# A nanobody against an ArsR regulator

The target was an ArsR DNA-binding transcription regulator from Corynebacterium. The site comprised a patch of strands, a glycine- and proline-containing loop, and a helix leading to the histidine-rich C-terminal tail.

Target sequence: MTSRDAHAQDDQVHGHGSAQDAPAQLCALSDDWSETFRLLGDPTRLRLLTLLHYEGPGTLSMSELADRAGVKTATASAALRLLTTAGIVTATRDGRMMRYALTDERVHRLLHHLGGTHAH

Starting nanobody (VHH), 121 residues: QVQLQESGGGLVQPGGSLRLSCAASGFTSSIVIMSWVRQAPGEGREWVSSIFARSGSTYYADSVKGRFTIARDNVKNTLYLLMDSLKSDDTAVYYCARYDKTSSGQIEAYWGQGTQVTVSS

The predicted pose of the binder on its target:
């Protein structure tokens, strides 16, 4: 067996809360990102998010997104609805049509890094 | 009540520079994103640049990288677009936009009226 079992008691000996809080905070962060990755793990949703990232906020409508993603409008609509409900995307009215923006900065930052921000 | 007012547009020769301003007033909401978007006659909207309020991170369309700079003055509540090395293709109406989190927790978009930039010899 390992010495890690003996160190599991350090949190209660050296002070309550601090070391225990750090692992719990990391698990909570992991759970939150797991839910986000589940939403992003669909090819259609990720493709739409990638388009929104590169085209910027307030530029693309439902039909433009569907066309550029190579999917039917109904498919894009369902995907955007899920992303909007999750708070990752914001839909705003522009006359009779809706325009979409990636407004979740964590997701935006992730997609930016995937898009080669480190290509220097 | 809430207002975004752009200024600084005009006629400029190729290679010239302009600074656009967008003064915000009447807002009680928290800014999430501020952006510049442009539209040339007969064309769709083209995103130019954005800044995220919390992090201060800036992003640019490939067509303007290295020539344009987005900046924000939180004291004056003003967004800027510094445009250098202007080309005829930059001719457009430039709109200021912001996405704010309202007291209800929803994110809403607000747009200015636009300012015309014309690059012509």
């Amino acid at each position: 067996m390992t010495s890690r079992d003996a160190h599991a008691q350090d949190d209660q000996v050296h002070g309550h809360g601090s070391a225990q809080d750090a692992p719990a905070q990391l698990c909570a962060l992991s759970d939150d990102w797991s839910e986000t990755f589940r939403l992003l793990g669909d090819p259609t949703r990720l493709r739409l998010l990638t388009l929104l990232h590169y085209e910027g906020p307030g530029t693309l409508s439902m039909s433009e997104l569907a066309d550029r993603a190579g999917v039917k409008t109904a498919t894009a609509s369902a995907a955007l609805r899920l992303l909007t409900t999750a708070g990752i995307v914001t839909a705003t009215r522009d006359g009779r049509m809706m325009r979409y923006a990636l407004t979740d900065e964590r997701v935006h930052r992730l997609l930016h890094h995937l898009g080669g921000t480190h290509a220097h | 009540q809430v207002q975004l007012q752009e200024s600084g547009g005009g006629l400029v020769q190729p290679g010239g520079s302009l600074r656009l301003s967008c003064a915000a007033s009447g807002f009680t909401s928290s800014i999430v994103i501020m952006s510049w978007v442009r539209q040339a006659p007969g064309e769709g909207r083209e995103w130019v640049s954005s800044i995220f309020a919390r992090s201060g991170s800036t992003y640019y369309a490939d067509s303007v990288k290295g020539r344009f700079t987005i900046a924000r003055d939180n004291v004056k509540n003003t967004l800027y677009l510094l445009m250098d090395s202007l080309k005829s293709d930059d001719t457009a109406v430039y709109y200021c936009a912001r996405y704010d989190k309202t007291s209800s927790g929803q994110i809403e978009a607000y747009w200015g009226q636009g300012t015309q930039v014309t690059v012509s010899s």

Numbering is sequential along each chain and follows no antibody scheme. All structures and effects on binding described here were computed, and none was measured in a laboratory. Each mutant carried edits to the binder and was compared with its parent, the best design up to that point.

## CDR2 at the helix and CDR3 on the strands

The edit F52->W enlarged a CDR2 ring that lay against the target's helix residues E105 and H108. The mutant was predicted to bind more strongly than the parent, and replaced it. Tryptophan kept both contacts and reached the target's T103 and D104, while binder I107 also gained T103. The larger indole probably bridged the helix and the loop preceding it.

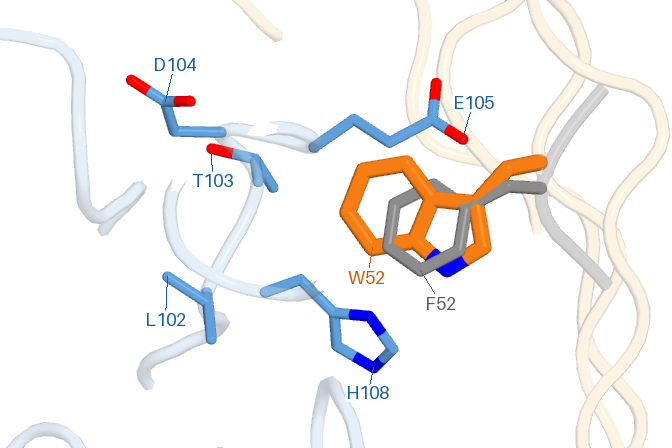
F52->W, with the old side chain in gray, the new one in orange and target residues L102, T103, D104, E105 and H108 in blue. Throughout, dashed lines are the polar contacts of just the one model drawn; a bond that most other predictions lack is treated as absent in the text.

W52->F + I107->T restored the smaller ring and put a polar group at a CDR3 position that touched the target's T90 and T103. The computed verdict was a loss. F52 held only the target's E105 and H108, and T107 only T90, which binder Y99 now also touched. Reduced coverage around target T103 was a plausible cause, although the threonine's share was not isolated.

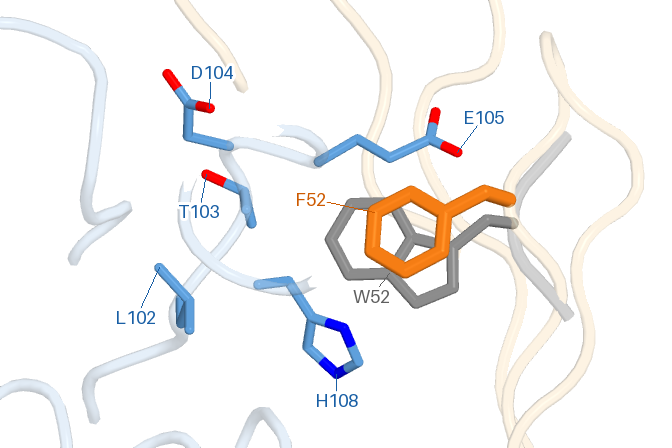
W52->F beside target T103, D104, E105 and H108.

S50->R lengthened a CDR2 residue that only grazed the target's P57. The modelled association was weaker than in the parent. Arginine packed against target P57 and H108 and hydrogen-bonded to the latter, but binder W47 and Y59 lost the target's H118, and binder D62 lost a backbone hydrogen bond to target A119. Accommodating the long side chain apparently cost the hold on the tail.

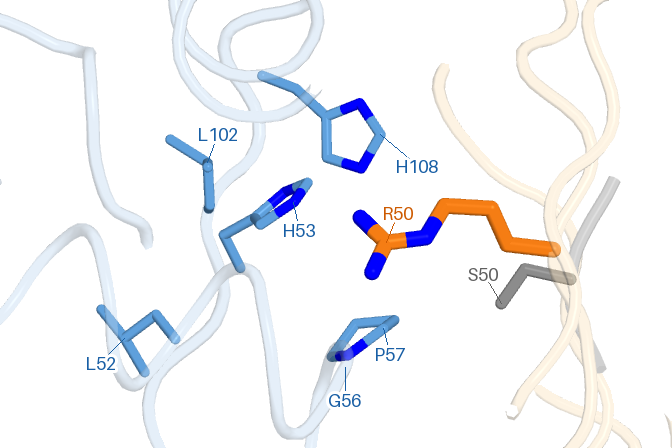
S50->R among target H53, G56, P57, L102 and H108.

Y59->A + I107->W removed a CDR2 ring that rested on the target's H108, H112 and H118, and enlarged the residue over target T90 and T103. This mutant was predicted to bind far less strongly than the parent, and could not be placed reliably on the target. Lost packing against the histidines or crowding in CDR3 could each have been responsible.

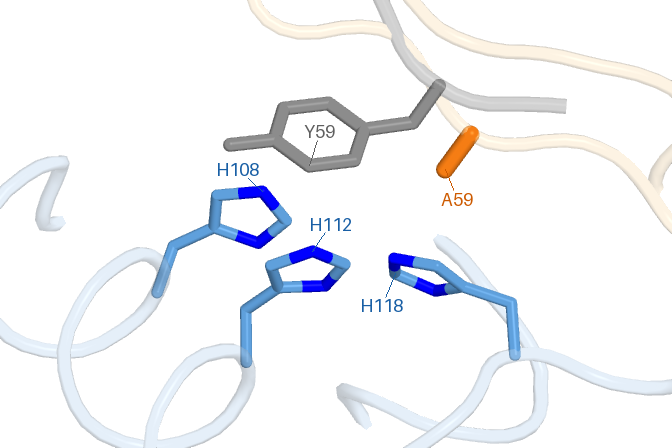
Y59->A with target H108, H112 and H118.

S57->G + I107->L stripped a CDR2 side chain that brushed the target's E105 and R109, and moved the branch point of the residue over target T90 and T103. The prediction was a loss. G57 had no stable partner, and L107 kept only target T90. Leucine may have fitted less closely, or glycine may have loosened the loop.

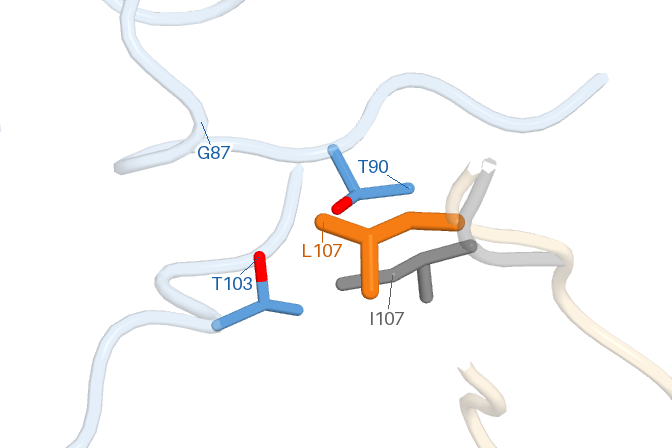
I107->L near target G87, T90 and T103.

## Around the target's P57 loop

I33->L + S103->A altered a CDR1 residue that touched the target's T103 and a CDR3 serine without a lasting contact. The computed association was stronger than in the parent, and both edits were carried forward alongside W52. L33 lay against target P57, while A103 remained unengaged. The binder's framework residue W111 gained packing and a hydrogen bond with target T92, and binder Y99 gained target T90 while losing its hydrogen bond to the backbone of target G58. The binder may have settled better onto the strands, but neither edit could be credited alone.

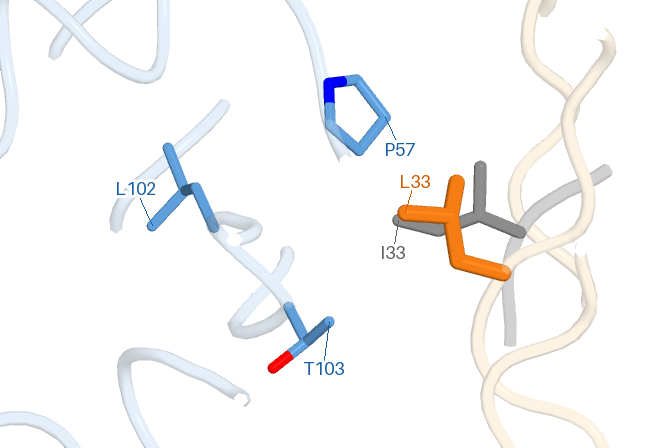
I33->L with target P57, L102 and T103.

S50->W + S55->H replaced two CDR2 serines, the first just reaching the target's P57 and the second hydrogen-bonded to its E105. Predicted binding was far weaker than the parent's. W50 contacted target G56, P57, H108 and H118, and H55 preserved the hydrogen bond, but binder W47 exchanged target P57 for E55. As with arginine, bulk at position 50 seemed to disturb neighbouring contacts, though the histidine may have contributed.

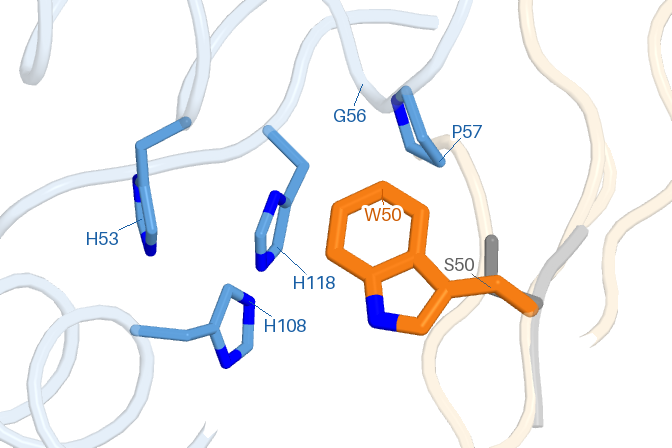
S50->W among target G56, P57, H108 and H118.

S35->G removed a CDR1 side chain in marginal contact with the target's P57. The computed result was a loss. Glycine made no persistent contact, and so small a change did not explain the outcome. Added backbone flexibility was one possibility.

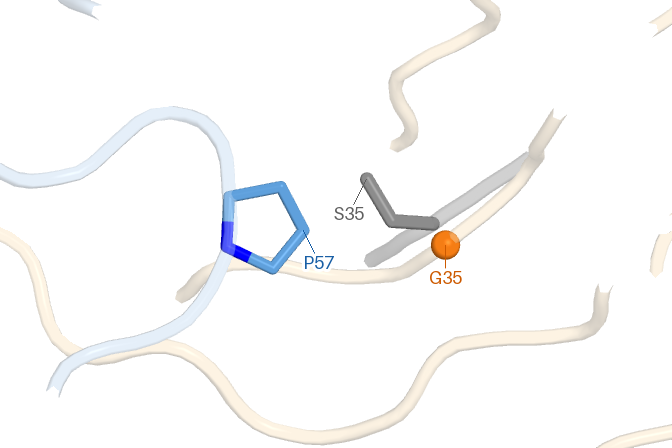
S35->G beside target P57.

S35->R put a long, charged side chain at the same position on the edge of target P57. The modelled association was far weaker than in the parent. Arginine packed against P57 and hydrogen-bonded to the backbone of target L102, yet binder L33 and Y99 both lost P57, and binder R45 lost its packing on target R99. The arginine probably displaced more useful contacts than it supplied.

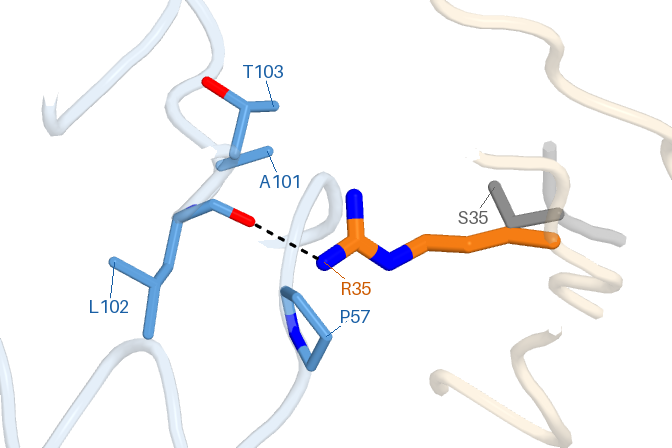
S35->R with target P57, A101, L102 and T103.

## The T103 loop and its flanks

W52->T + I107->L changed the binder residue spanning the target's T103, D104, E105 and H108, together with the one over T90 and T103. The mutant was predicted to bind far less strongly than the parent. It adopted a different pose, in which T52 touched target A28 and hydrogen-bonded to D31, and L107 lay on target Q25 and L29. The move suggested that the original site was no longer well matched.

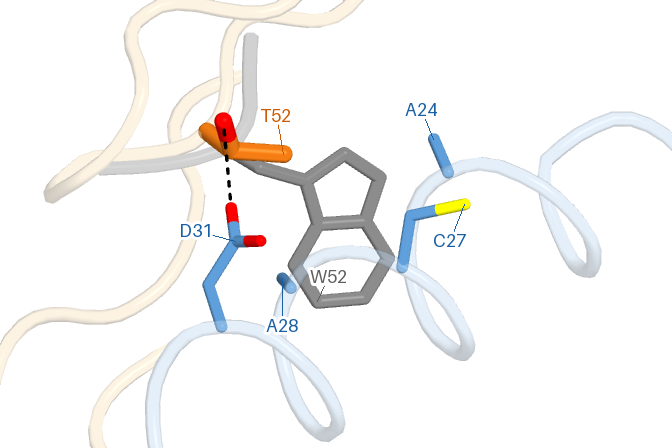
W52->T, with the parent laid onto the new pose near target A24, C27, A28 and D31.

W52->F, now made alone, shrank the ring lying across the target's T103 loop and the helix. The verdict of the prediction was a loss. Phenylalanine retained only target E105 and H108, and binder I107 lost target T103, although binder L33 picked it up. This mirrored the first mutant and supported the inference that the indole's reach mattered.

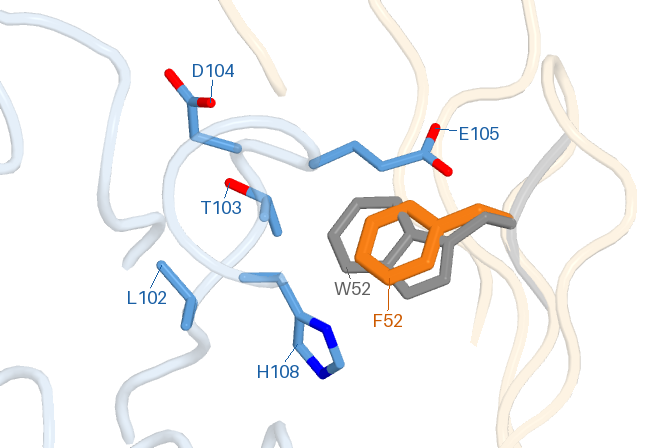
W52->F with target L102, T103, D104, E105 and H108.

L33->Y + S57->N enlarged the residue resting on the target's P57 and the serine that skimmed its E105. The computed association was far weaker than in the parent. Y33 kept P57, added target T103 and hydrogen-bonded to the backbone of target L102, while N57 hydrogen-bonded to E105. However, binder Y99 lost target T90 and T103, and binder R45 lost its packing on target R99. The new tyrosine may have competed with Y99 for space, but the edits were not separated.

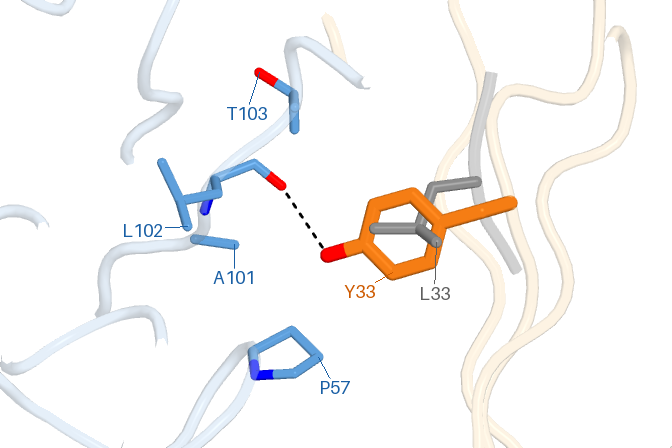
L33->Y beside target P57, A101, L102 and T103.

V32->T + S55->K changed a CDR1 residue at the fringe of the target's T103 and the serine hydrogen-bonded to its E105. The pair registered a predicted loss. T32 stayed as peripheral as valine had been, whereas K55 gave up the hydrogen bond and lay against target R109. Repulsion between these positive charges was a likely contributor.

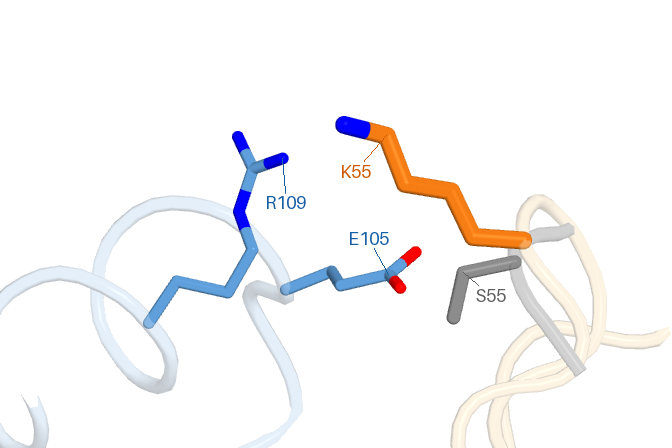
S55->K near target E105 and R109.

L33->Y + S35->A edited two CDR1 residues facing the target's P57, the leucine closely and the serine lightly. Binding was predicted to be far weaker than the parent's. Both replacements met P57 much as before, but binder I107 lost target T103, and binder W111 lost its hydrogen bond to target T92. Both Y33 mutants had thus shed contacts elsewhere, suggesting that the ring was too large, although it was never tried alone.

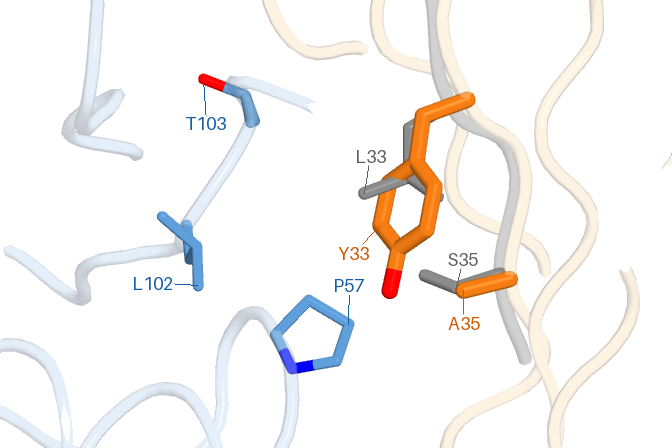
L33->Y + S35->A with target P57, L102 and T103.

## The helix face from E105 to R109

S55->Y replaced the small hydrogen-bonding partner of the target's E105 with an aromatic residue. The modelled association was weaker than in the parent. Tyrosine leaned on target E105 and R109 without forming the hydrogen bond, probably because its hydroxyl sat too far from the binder's backbone to take over serine's role.

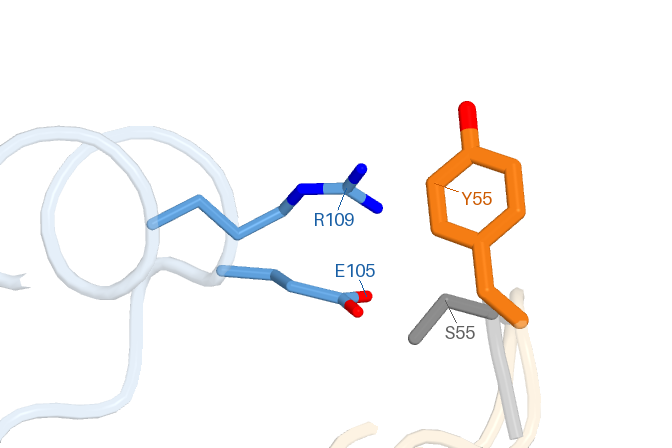
S55->Y, with the parent laid onto the new pose beside target E105 and R109.

W52->S substituted a short polar side chain for the indole covering the target's T103, D104, E105 and H108. The mutant was expected to bind far less strongly than the parent. No dependable pose emerged, consistent with the ring having anchored the binder at this site.

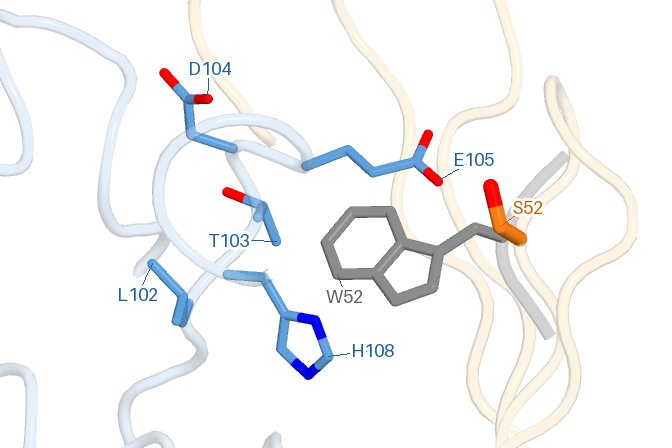
W52->S, laid onto the parent's pose beside target T103, D104, E105 and H108.

W52->N offered an amide to the same target surface in place of the indole. The computed verdict was a large loss. The binder's placement was again uncertain, suggesting that hydrogen-bonding capacity could not replace a broad aromatic face.

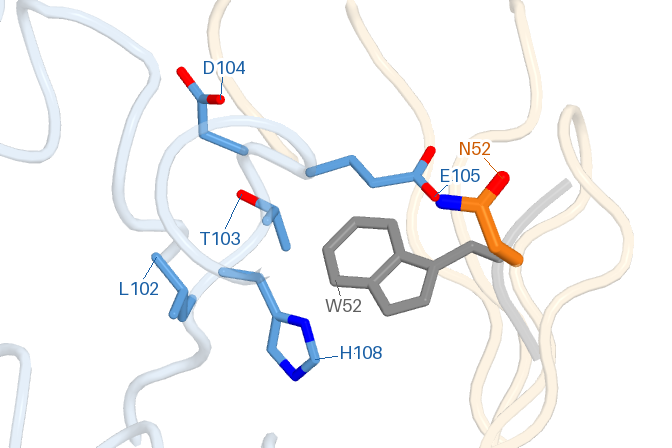
W52->N, laid onto the parent's pose beside target T103, D104, E105 and H108.

S55->Y + S57->F placed rings at two serines, one hydrogen-bonded to the target's E105 and the other scarcely reaching it. The predicted association was weaker than in the parent. Y55 made only glancing contact with target E105 and R109, while F57 rested on R109. That packing apparently did not repay the missing hydrogen bond.

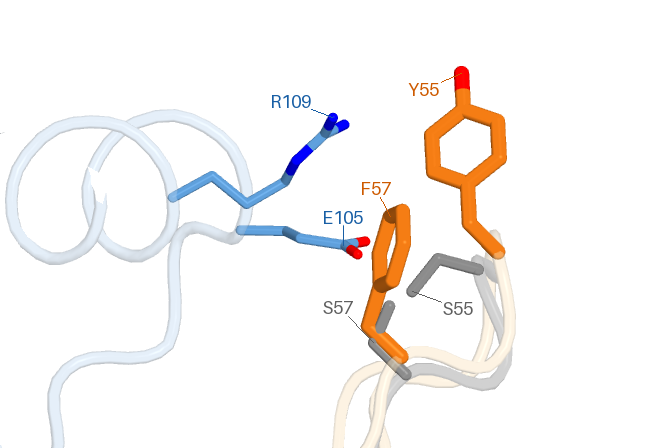
S55->Y + S57->F with target E105 and R109.

## The interface as a whole

The best design carried I33->L + F52->W + S103->A. It was predicted to bind far better than the starting nanobody, with a confidently modelled interface.

Final sequence: QVQLQESGGGLVQPGGSLRLSCAASGFTSSIVLMSWVRQAPGEGREWVSSIWARSGSTYYADSVKGRFTIARDNVKNTLYLLMDSLKSDDTAVYYCARYDKTASGQIEAYWGQGTQVTVSS

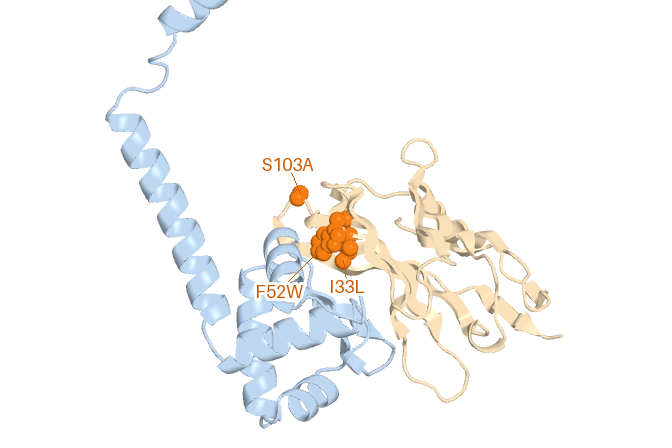
The final complex, with the target in pale blue, the binder in pale orange and the side chains that differ from the start as orange spheres.

The predictions most clearly favored tryptophan at binder position 52, spanning the target's T103, D104, E105 and H108. Phenylalanine was poorer there, and mutants with small polar residues were far poorer. Along the helix, the favored design kept binder S55 hydrogen-bonded to target E105 and binder Y59 against target H108 and H112. It placed aliphatic side chains on either side, L33 on target P57 and I107 on target T90 and T103, although the evidence for positions 33, 59 and 107 came only from paired edits.

Unedited binder residues completed the modelled interface. Y99 covered target P57, T90, A101 and T103, W47 lay on target G56 and P57, A109 and W111 met target T92, and R45 formed a salt bridge with target D94.

The predictions favored keeping serine at binder positions 35 and 50. They argued against bulk at either, glycine at 35 and tyrosine at 55, and more tentatively against tyrosine at 33 and a positive charge at 55, beside target R109. Around the target's P57 loop, they favored side chains compact enough to leave their neighbours' contacts intact over larger ones that added contacts of their own.